A binder to this site on CutA, a bacterial divalent-cation tolerance protein, faced a problem of mixed chemistry. Aromatic rings and prolines lay among charged groups, small hydroxyls and backbone polar atoms, spread over helices, strands and loops. Covering such a surface means packing against its nonpolar parts while compensating its polar groups for the water they lose.

Target sequence: MDTQALQVFVTFPTRESAESVAEGLVANHLAACAQILGPIKSVYRWQGQVESASEWLCLIKTSQKAFQDLANFVKSRHPYEVPEIIAVPICDGIPAYLNWLFESLRI

Starting minibinder, 77 residues: SKGDELAAEAVAKAPPEERERLLKAYAIFKREAKKIRKEEKNPRKFGRRTHELGIRLSRENILNYADYSEVFYASTR

Predicted structure:
Amino acid sequence: MDTQALQVFVTFPTRESAESVAEGLVANHLAACAQILGPIKSVYRWQGQVESASEWLCLIKTSQKAFQDLANFVKSRHPYEVPEIIAVPICDGIPAYLNWLFESLRI
Amino acid sequence: SKGDELAAEAVAKAPPEERERLLKAYAIFKREAKKIRKEEKNPRKFGRRTHELGIRLSRENILNYADYSEVFYASTR
Repeated sequence: MDTQALQVFVTFPTRESAESVAEGLVANHLAACAQILGPIKSVYRWQGQVESASEWLCLIKTSQKAFQDLANFVKSRHPYEVPEIIAVPICDGIPAYLNWLFESLRI
Repeated sequence: SKGDELAAEAVAKAPPEERERLLKAYAIFKREAKKIRKEEKNPRKFGRRTHELGIRLSRENILNYADYSEVFYASTR
């Protein structure tokens, strides 16, 4: 039984790529749902310089058991060669919501 | 290459009416993405430009981008 829910964060260079991957994750039962926020401003260092870019942030609800398959799905369809795919545990939630989350990941 | 292998598999599985269009789009994408790689060293900008290229080529060749994006990205990796 998969009992650890995760909040996963993934950033994309365009809204279209975020939407396409999010829809695929939900359709393939790798995520219960995903929210897309954007545009956001990402600030980072590249070759010694501070740069920025507009990006889209995808907030993904899934489980620890699904994470590796989710990451593989995202990596193969992501415009970046090394995408930001990071997770934090969902430590608590409304029981009905968490039940729905886990049921959504079952095929 | 892995991209070429995935492209061959995708073409074999594609509806017959899409096969030539997919082969054409893939070949163009691969060539143009190499040009972008030479011009654009920033990985975020490279990713944005190649994604935009894939969207345009899919539209021009009457292909669903989401069905084939994995193949396009593999051509550059």

All structures and outcomes described here were computed predictions, with no experimental affinity measurements behind them. Each trial mutated the baseline, meaning the best binder so far, and was compared with it.

## Trial 1: Position 73

With Tyr73→Gln, predicted affinity fell. The tyrosine, on binder helix 4, had rested against target Arg77, His78 and Pro79, whereas the glutamine variant could not be placed reliably. A flexible amide was probably a poor substitute for the broad ring.

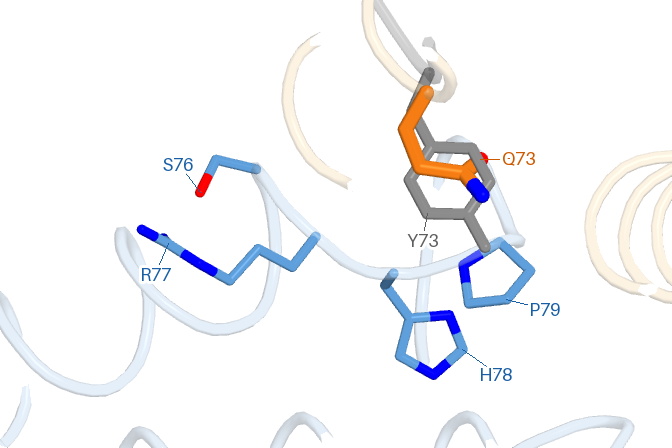
Tyr73→Gln beside target Arg77, His78 and Pro79, with the old side chain gray, the new one orange and target residues blue. These views use one predicted model apiece and draw its polar contacts as dashes; some don't hold up in repeat predictions, and the text doesn't count them.

## Trial 2: Positions 47 and 51

Gly47→Phe + His51→Leu sent computed binding down. On binder helix 3, Gly47 had grazed target Pro13, Pro79 and Tyr80, while His51 had hydrogen-bonded to target Thr14 and packed against Thr14, Ser17 and Pro79. No dependable complex emerged. Crowding by phenylalanine or loss of the hydrogen bond could have been responsible.

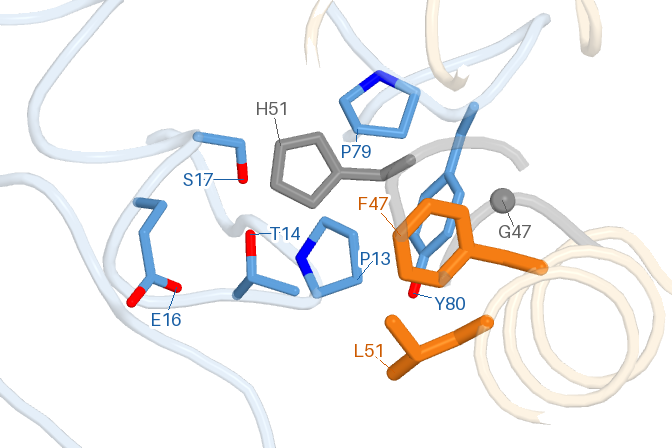
Gly47→Phe + His51→Leu near target Pro13, Thr14, Ser17, Pro79 and Tyr80.

## Trial 3: Positions 44 and 70

After Arg44→Asn + Glu70→Ala, predicted affinity fell. Binder Arg44, on helix 3, had lain against target Tyr44 and Tyr80 and formed a salt bridge with Glu55. Binder Glu70, on helix 4, had touched target Ser76 and paired with target Arg77. Both charges were removed together, so their costs could not be separated, and the new binding geometry was uncertain.

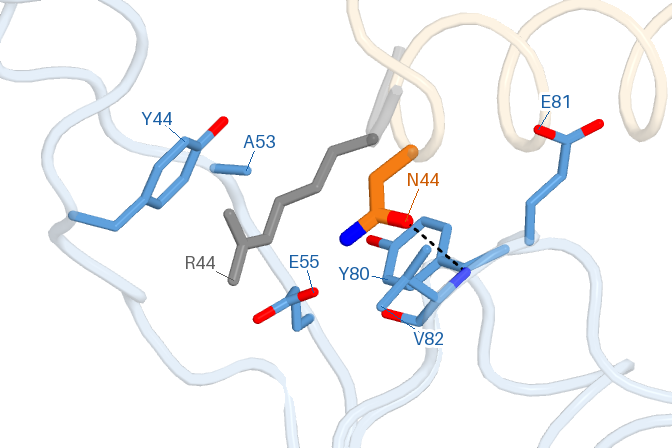
Arg44→Asn among target Tyr44, Glu55 and Tyr80.

## Trial 4: Positions 69 and 73

Ser69→Ala + Tyr73→Phe lowered computed binding. Binder Ser69 had only brushed target Arg77, and phenylalanine preserved the ring that had covered target Arg77, His78 and Pro79. Even so, the variant had no well-defined placement. One or both of the deleted hydroxyls may have mattered, although the contacts did not show why.

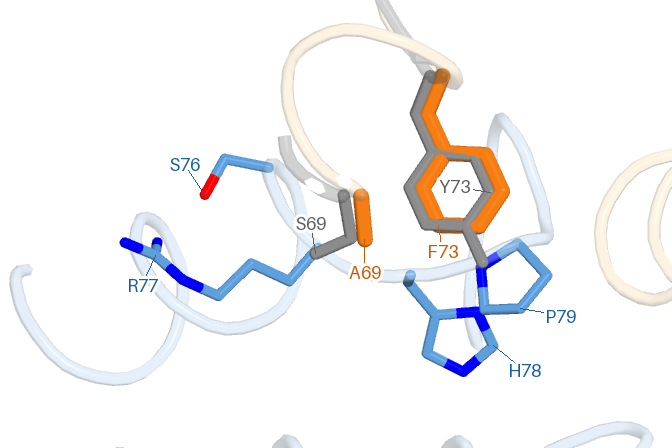
Ser69→Ala + Tyr73→Phe alongside target Ser76, Arg77, His78 and Pro79.

## Trial 5: Position 77

With Arg77→Phe, computed binding went down. The binder's terminal arginine had hydrogen-bonded to the backbone of target Lys75, His78, Pro79 and Tyr80, and leaned on Glu81. A phenyl ring cannot donate such bonds, which plausibly explained why no convincing complex was found. The starting design was still the baseline.

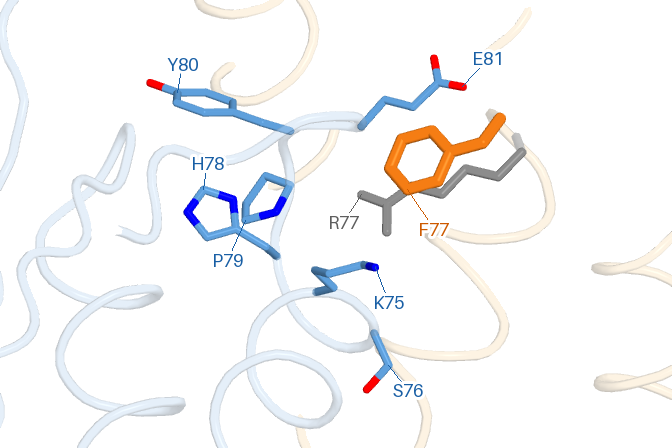
Binder Arg77→Phe beside target Lys75, His78, Pro79, Tyr80 and Glu81.

## Trial 6: Positions 44 and 51

Arg44→Ile + His51→Asn made predicted affinity rise sharply. Isoleucine kept the packing against target Tyr44 and Tyr80 but gave up the salt bridge to Glu55. Asparagine retained the hydrogen bond to target Thr14, added one to Ser17, and fitted against Pro13, Thr14 and Pro79. Its compact amide, both donor and acceptor, appeared well matched to the two hydroxyls.

Elsewhere, binder Lys45 gained a salt bridge to target Glu51, and binder Ile55 and Tyr65 met target Glu16 and Ser20, respectively. Binder Arg77 lost its bond to the backbone of target Pro79. Neither mutation was tested alone, and both entered the new baseline.

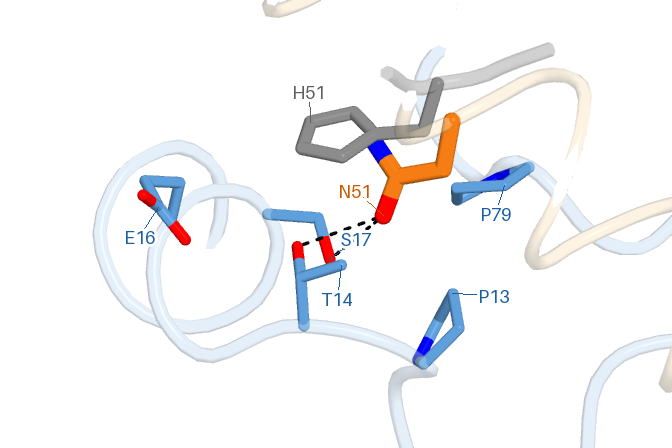
His51→Asn near target Pro13, Thr14, Ser17 and Pro79.

## Trial 7: Position 48

Arg48→Met brought computed binding down. On binder helix 3, the arginine had hydrogen-bonded to the backbone of target Pro13 and Ser54. Methionine preserved packing against target Pro13 and reached Ala53, while binder Tyr65 picked up target Ser17. The added packing apparently did not repay the lost hydrogen bonds.

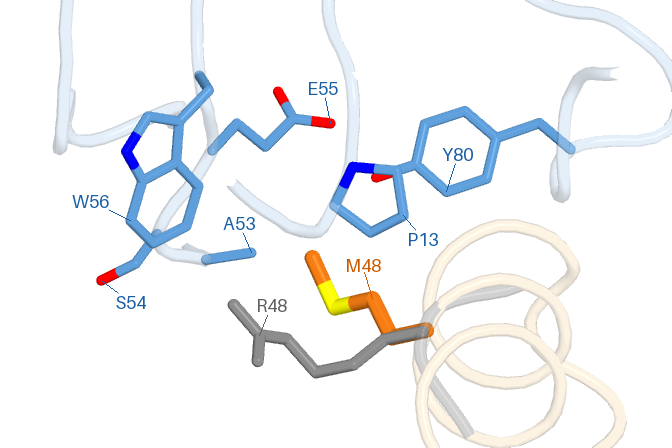
Arg48→Met beside target Pro13, Ala53 and Ser54.

## Trial 8: Positions 47 and 73

With Gly47→Trp + Tyr73→Ile, predicted affinity fell steeply. The largest side chain replaced a glycine already close to target Pro13, Pro79 and Tyr80, and the ring covering target Arg77, His78 and Pro79 disappeared. The complex could not be modelled with confidence. Crowding at binder position 47 would fit trial 2 as well, but neither trial isolated it.

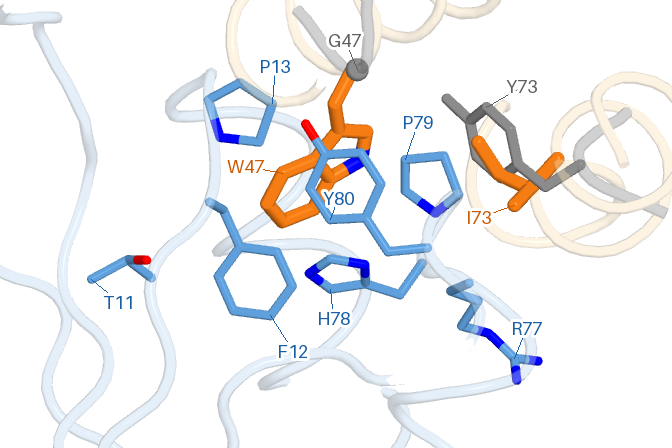
Gly47→Trp + Tyr73→Ile among target Pro13, Arg77, His78, Pro79 and Tyr80.

## Trial 9: Position 45

Lys45→Val drove computed binding far down. This helix 3 lysine had paired with target Glu51, which a short, neutral valine could not do, and the variant's placement became unreliable. Valine's poor fit to helices may have added to the loss.

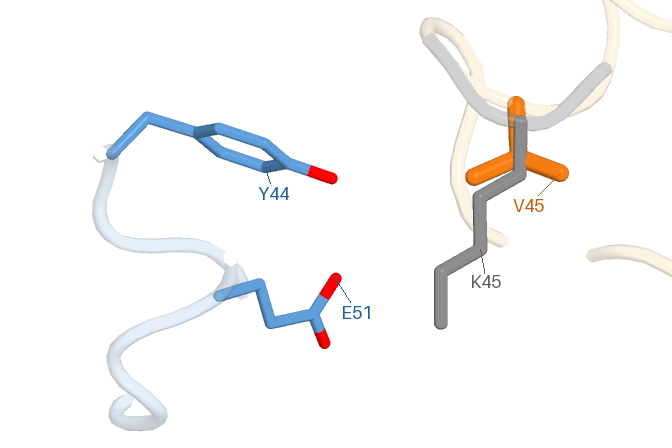
Lys45→Val, laid onto the earlier design's pose, near target Tyr44 and Glu51.

## Trial 10: Positions 37 and 51

Arg37→Tyr + Asn51→Leu produced a large fall in predicted affinity. Binder Arg37, on helix 2, had formed a salt bridge with target Glu81, and binder Asn51 had bonded to target Thr14 and Ser17. The replacements could reproduce neither interaction, and no trustworthy arrangement was found. Either loss could have dominated.

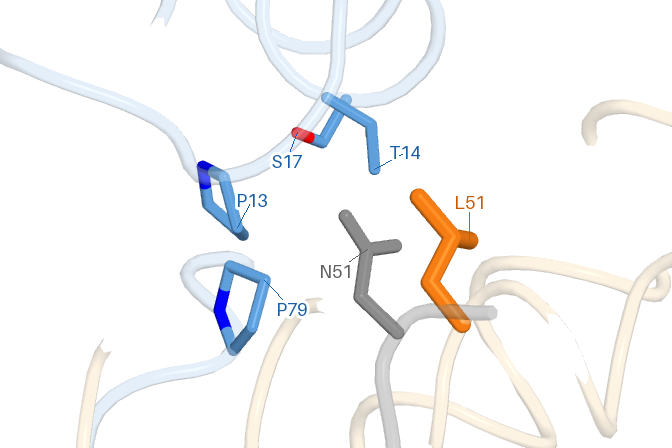
Asn51→Leu beside target Pro13, Thr14, Ser17 and Pro79.

## Trial 11: Positions 73 and 77

After Tyr73→Ile + Arg77→Gln, computed binding went down. Isoleucine still covered target Arg77, His78 and Pro79. Glutamine still touched target Glu81 but lacked the arginine's bonds to the backbone of Lys75, His78 and Tyr80, perhaps for want of reach. Binder Arg37, Asn51 and Tyr65 also lost their respective links to target Glu81, Ser17 and Ser20.

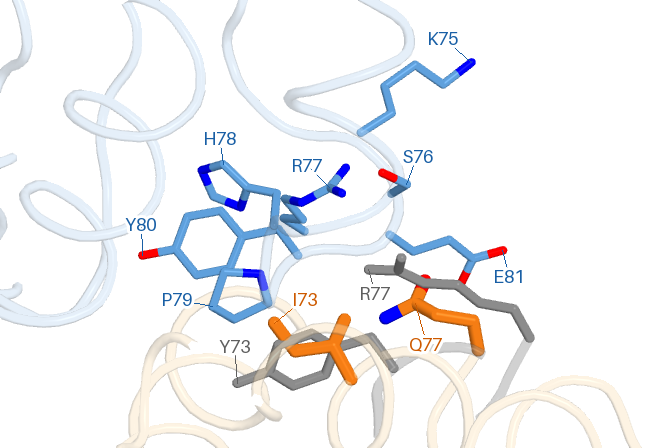
Binder Tyr73→Ile + Arg77→Gln along the target stretch from Lys75 to Glu81.

## Trial 12: Position 45

With Lys45→Arg, predicted affinity fell sharply. The positive charge that had paired with target Glu51 was conserved, yet the variant found no clear binding mode. Charge alone thus seemed insufficient, and the broader guanidinium group may have fitted less well than lysine's amine.

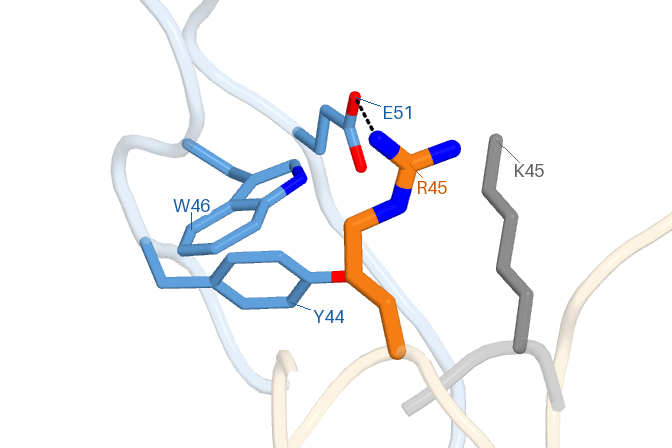
Lys45→Arg near target Tyr44, Trp46 and Glu51.

## Trial 13: Positions 45 and 76

Lys45→Val + Thr76→Asn took computed binding down a long way. Binder Thr76, on helix 4, had made only glancing contact with target Glu81, while valine again removed the partner of target Glu51. The complex was poorly defined. Valine alone had sufficed for a large fall in trial 9, and asparagine did not rescue it.

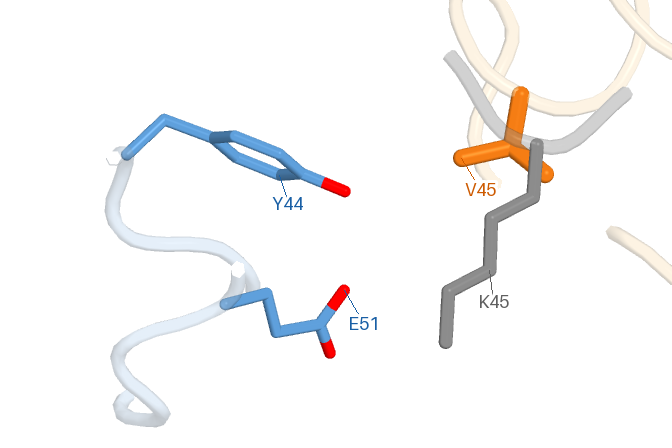
Lys45→Val, superimposed on the earlier design's pose, beside target Tyr44 and Glu51.

## Trial 14: Positions 44 and 50

With Ile44→Arg + Thr50→Val, predicted affinity rose. The restored arginine lay against target Tyr44 and Tyr80, as isoleucine had, and recovered the salt bridge to Glu55. Valine, like threonine before it on helix 3, scarcely reached target Pro79. Binder Lys45 lost its bridge to target Glu51, and binder Arg77 its bond to the backbone of target Tyr80. The recovered ion pair offered a likely explanation, although valine's share was unknown. Both mutations were carried forward.

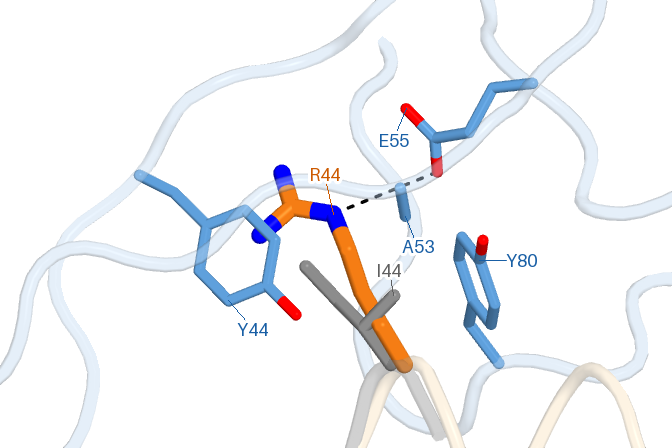
Ile44→Arg among target Tyr44, Glu55 and Tyr80.

## Trial 15: Position 51

Asn51→Asp lowered computed binding. Aspartate kept the packing against target Pro13, Thr14 and Pro79 and the hydrogen bonds to Thr14 and Ser17, while binder Ile55 gained contact with target Thr14. The contacts therefore did not explain the fall. One possibility was the cost of stripping water from a charged carboxylate.

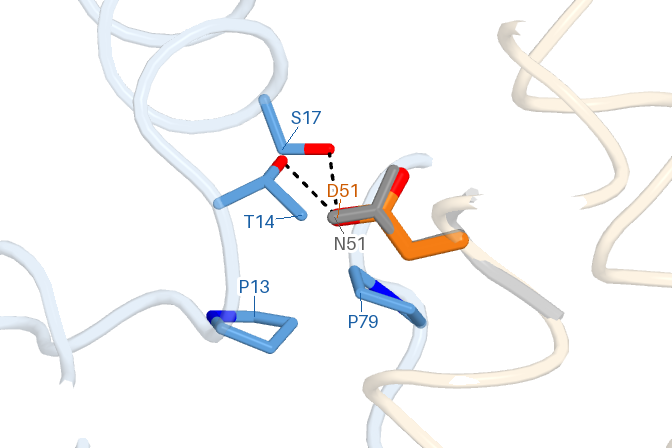
Asn51→Asp near target Pro13, Thr14, Ser17 and Pro79.

## Trial 16: Position 54

After Gly54→Ala, computed binding went up. Neither residue made lasting contact with CutA. Binder Tyr65 gained packing against target Ser17, and binder Asn42 lost a hydrogen bond to target Tyr44. Alanine favors helices more than glycine does, so it may have steadied helix 3. The mutation joined the baseline.

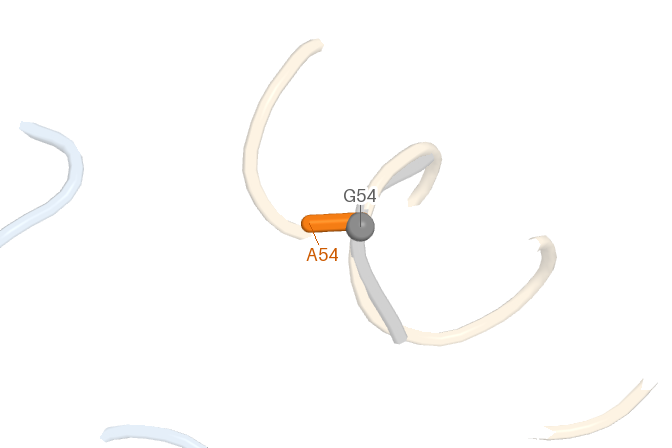
Gly54→Ala, with no target residue near enough to be drawn.

## Trial 17: Positions 69 and 73

Ser69→Met + Tyr73→Phe caused a steep fall in predicted affinity. A long side chain replaced the serine that had skimmed target Arg77, and the ring over target Arg77, His78 and Pro79 lost its hydroxyl. As in trial 4, no reliable complex resulted. Phenylalanine was common to both trials, but so was the loss of serine, leaving the cause unresolved.

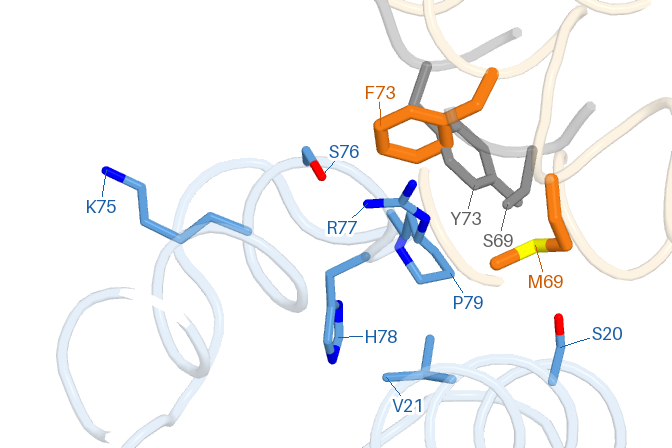
Ser69→Met + Tyr73→Phe near target Ser20, Val21, Arg77, His78 and Pro79.

## What the site favored

The best design was the baseline from trial 16. It differed from the start by Thr50→Val + His51→Asn + Gly54→Ala, and had a confidently modelled interface and far higher predicted affinity.

Final sequence: SKGDELAAEAVAKAPPEERERLLKAYAIFKREAKKIRKEEKNPRKFGRRVNELAIRLSRENILNYADYSEVFYASTR

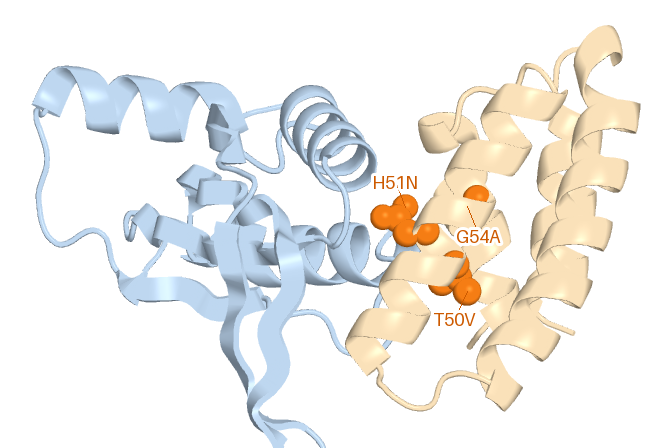
The final complex, with the target pale blue, the binder pale orange and side chains that differ from the start as orange spheres.

The predictions favored side chains that combined packing with polar bonding. On binder helix 3, that meant a small, neutral amide at position 51 for target Thr14 and Ser17, arginine at 48 for the backbone of target Pro13 and Ser54, and arginine at 44 for target Tyr44, Tyr80 and Glu55, although isoleucine could supply the packing there. Lysine was preferred to valine or arginine at binder position 45, even though its salt bridge was absent from the final model. Alanine was preferred to glycine at 54.

Along the target stretch from Lys75 to Glu81, the favored binder offered the ring of Tyr73, hydrogen-bond donors on its terminal Arg77, and the complementary charges of Glu70 and Arg37. Binder Asn42 and Pro43 covered target Trp46, while binder Ile55 and Tyr65 met target Glu16, Ser17 and Ser20, though these binder positions were never varied.

The predictions argued against replacing the backbone-binding arginines with hydrophobic residues, placing a negative charge at binder position 51, or putting glutamine at 73. On the weaker evidence of paired mutations, they also discouraged large rings at 47, leucine at 51, and changing Ser69 and Tyr73 together.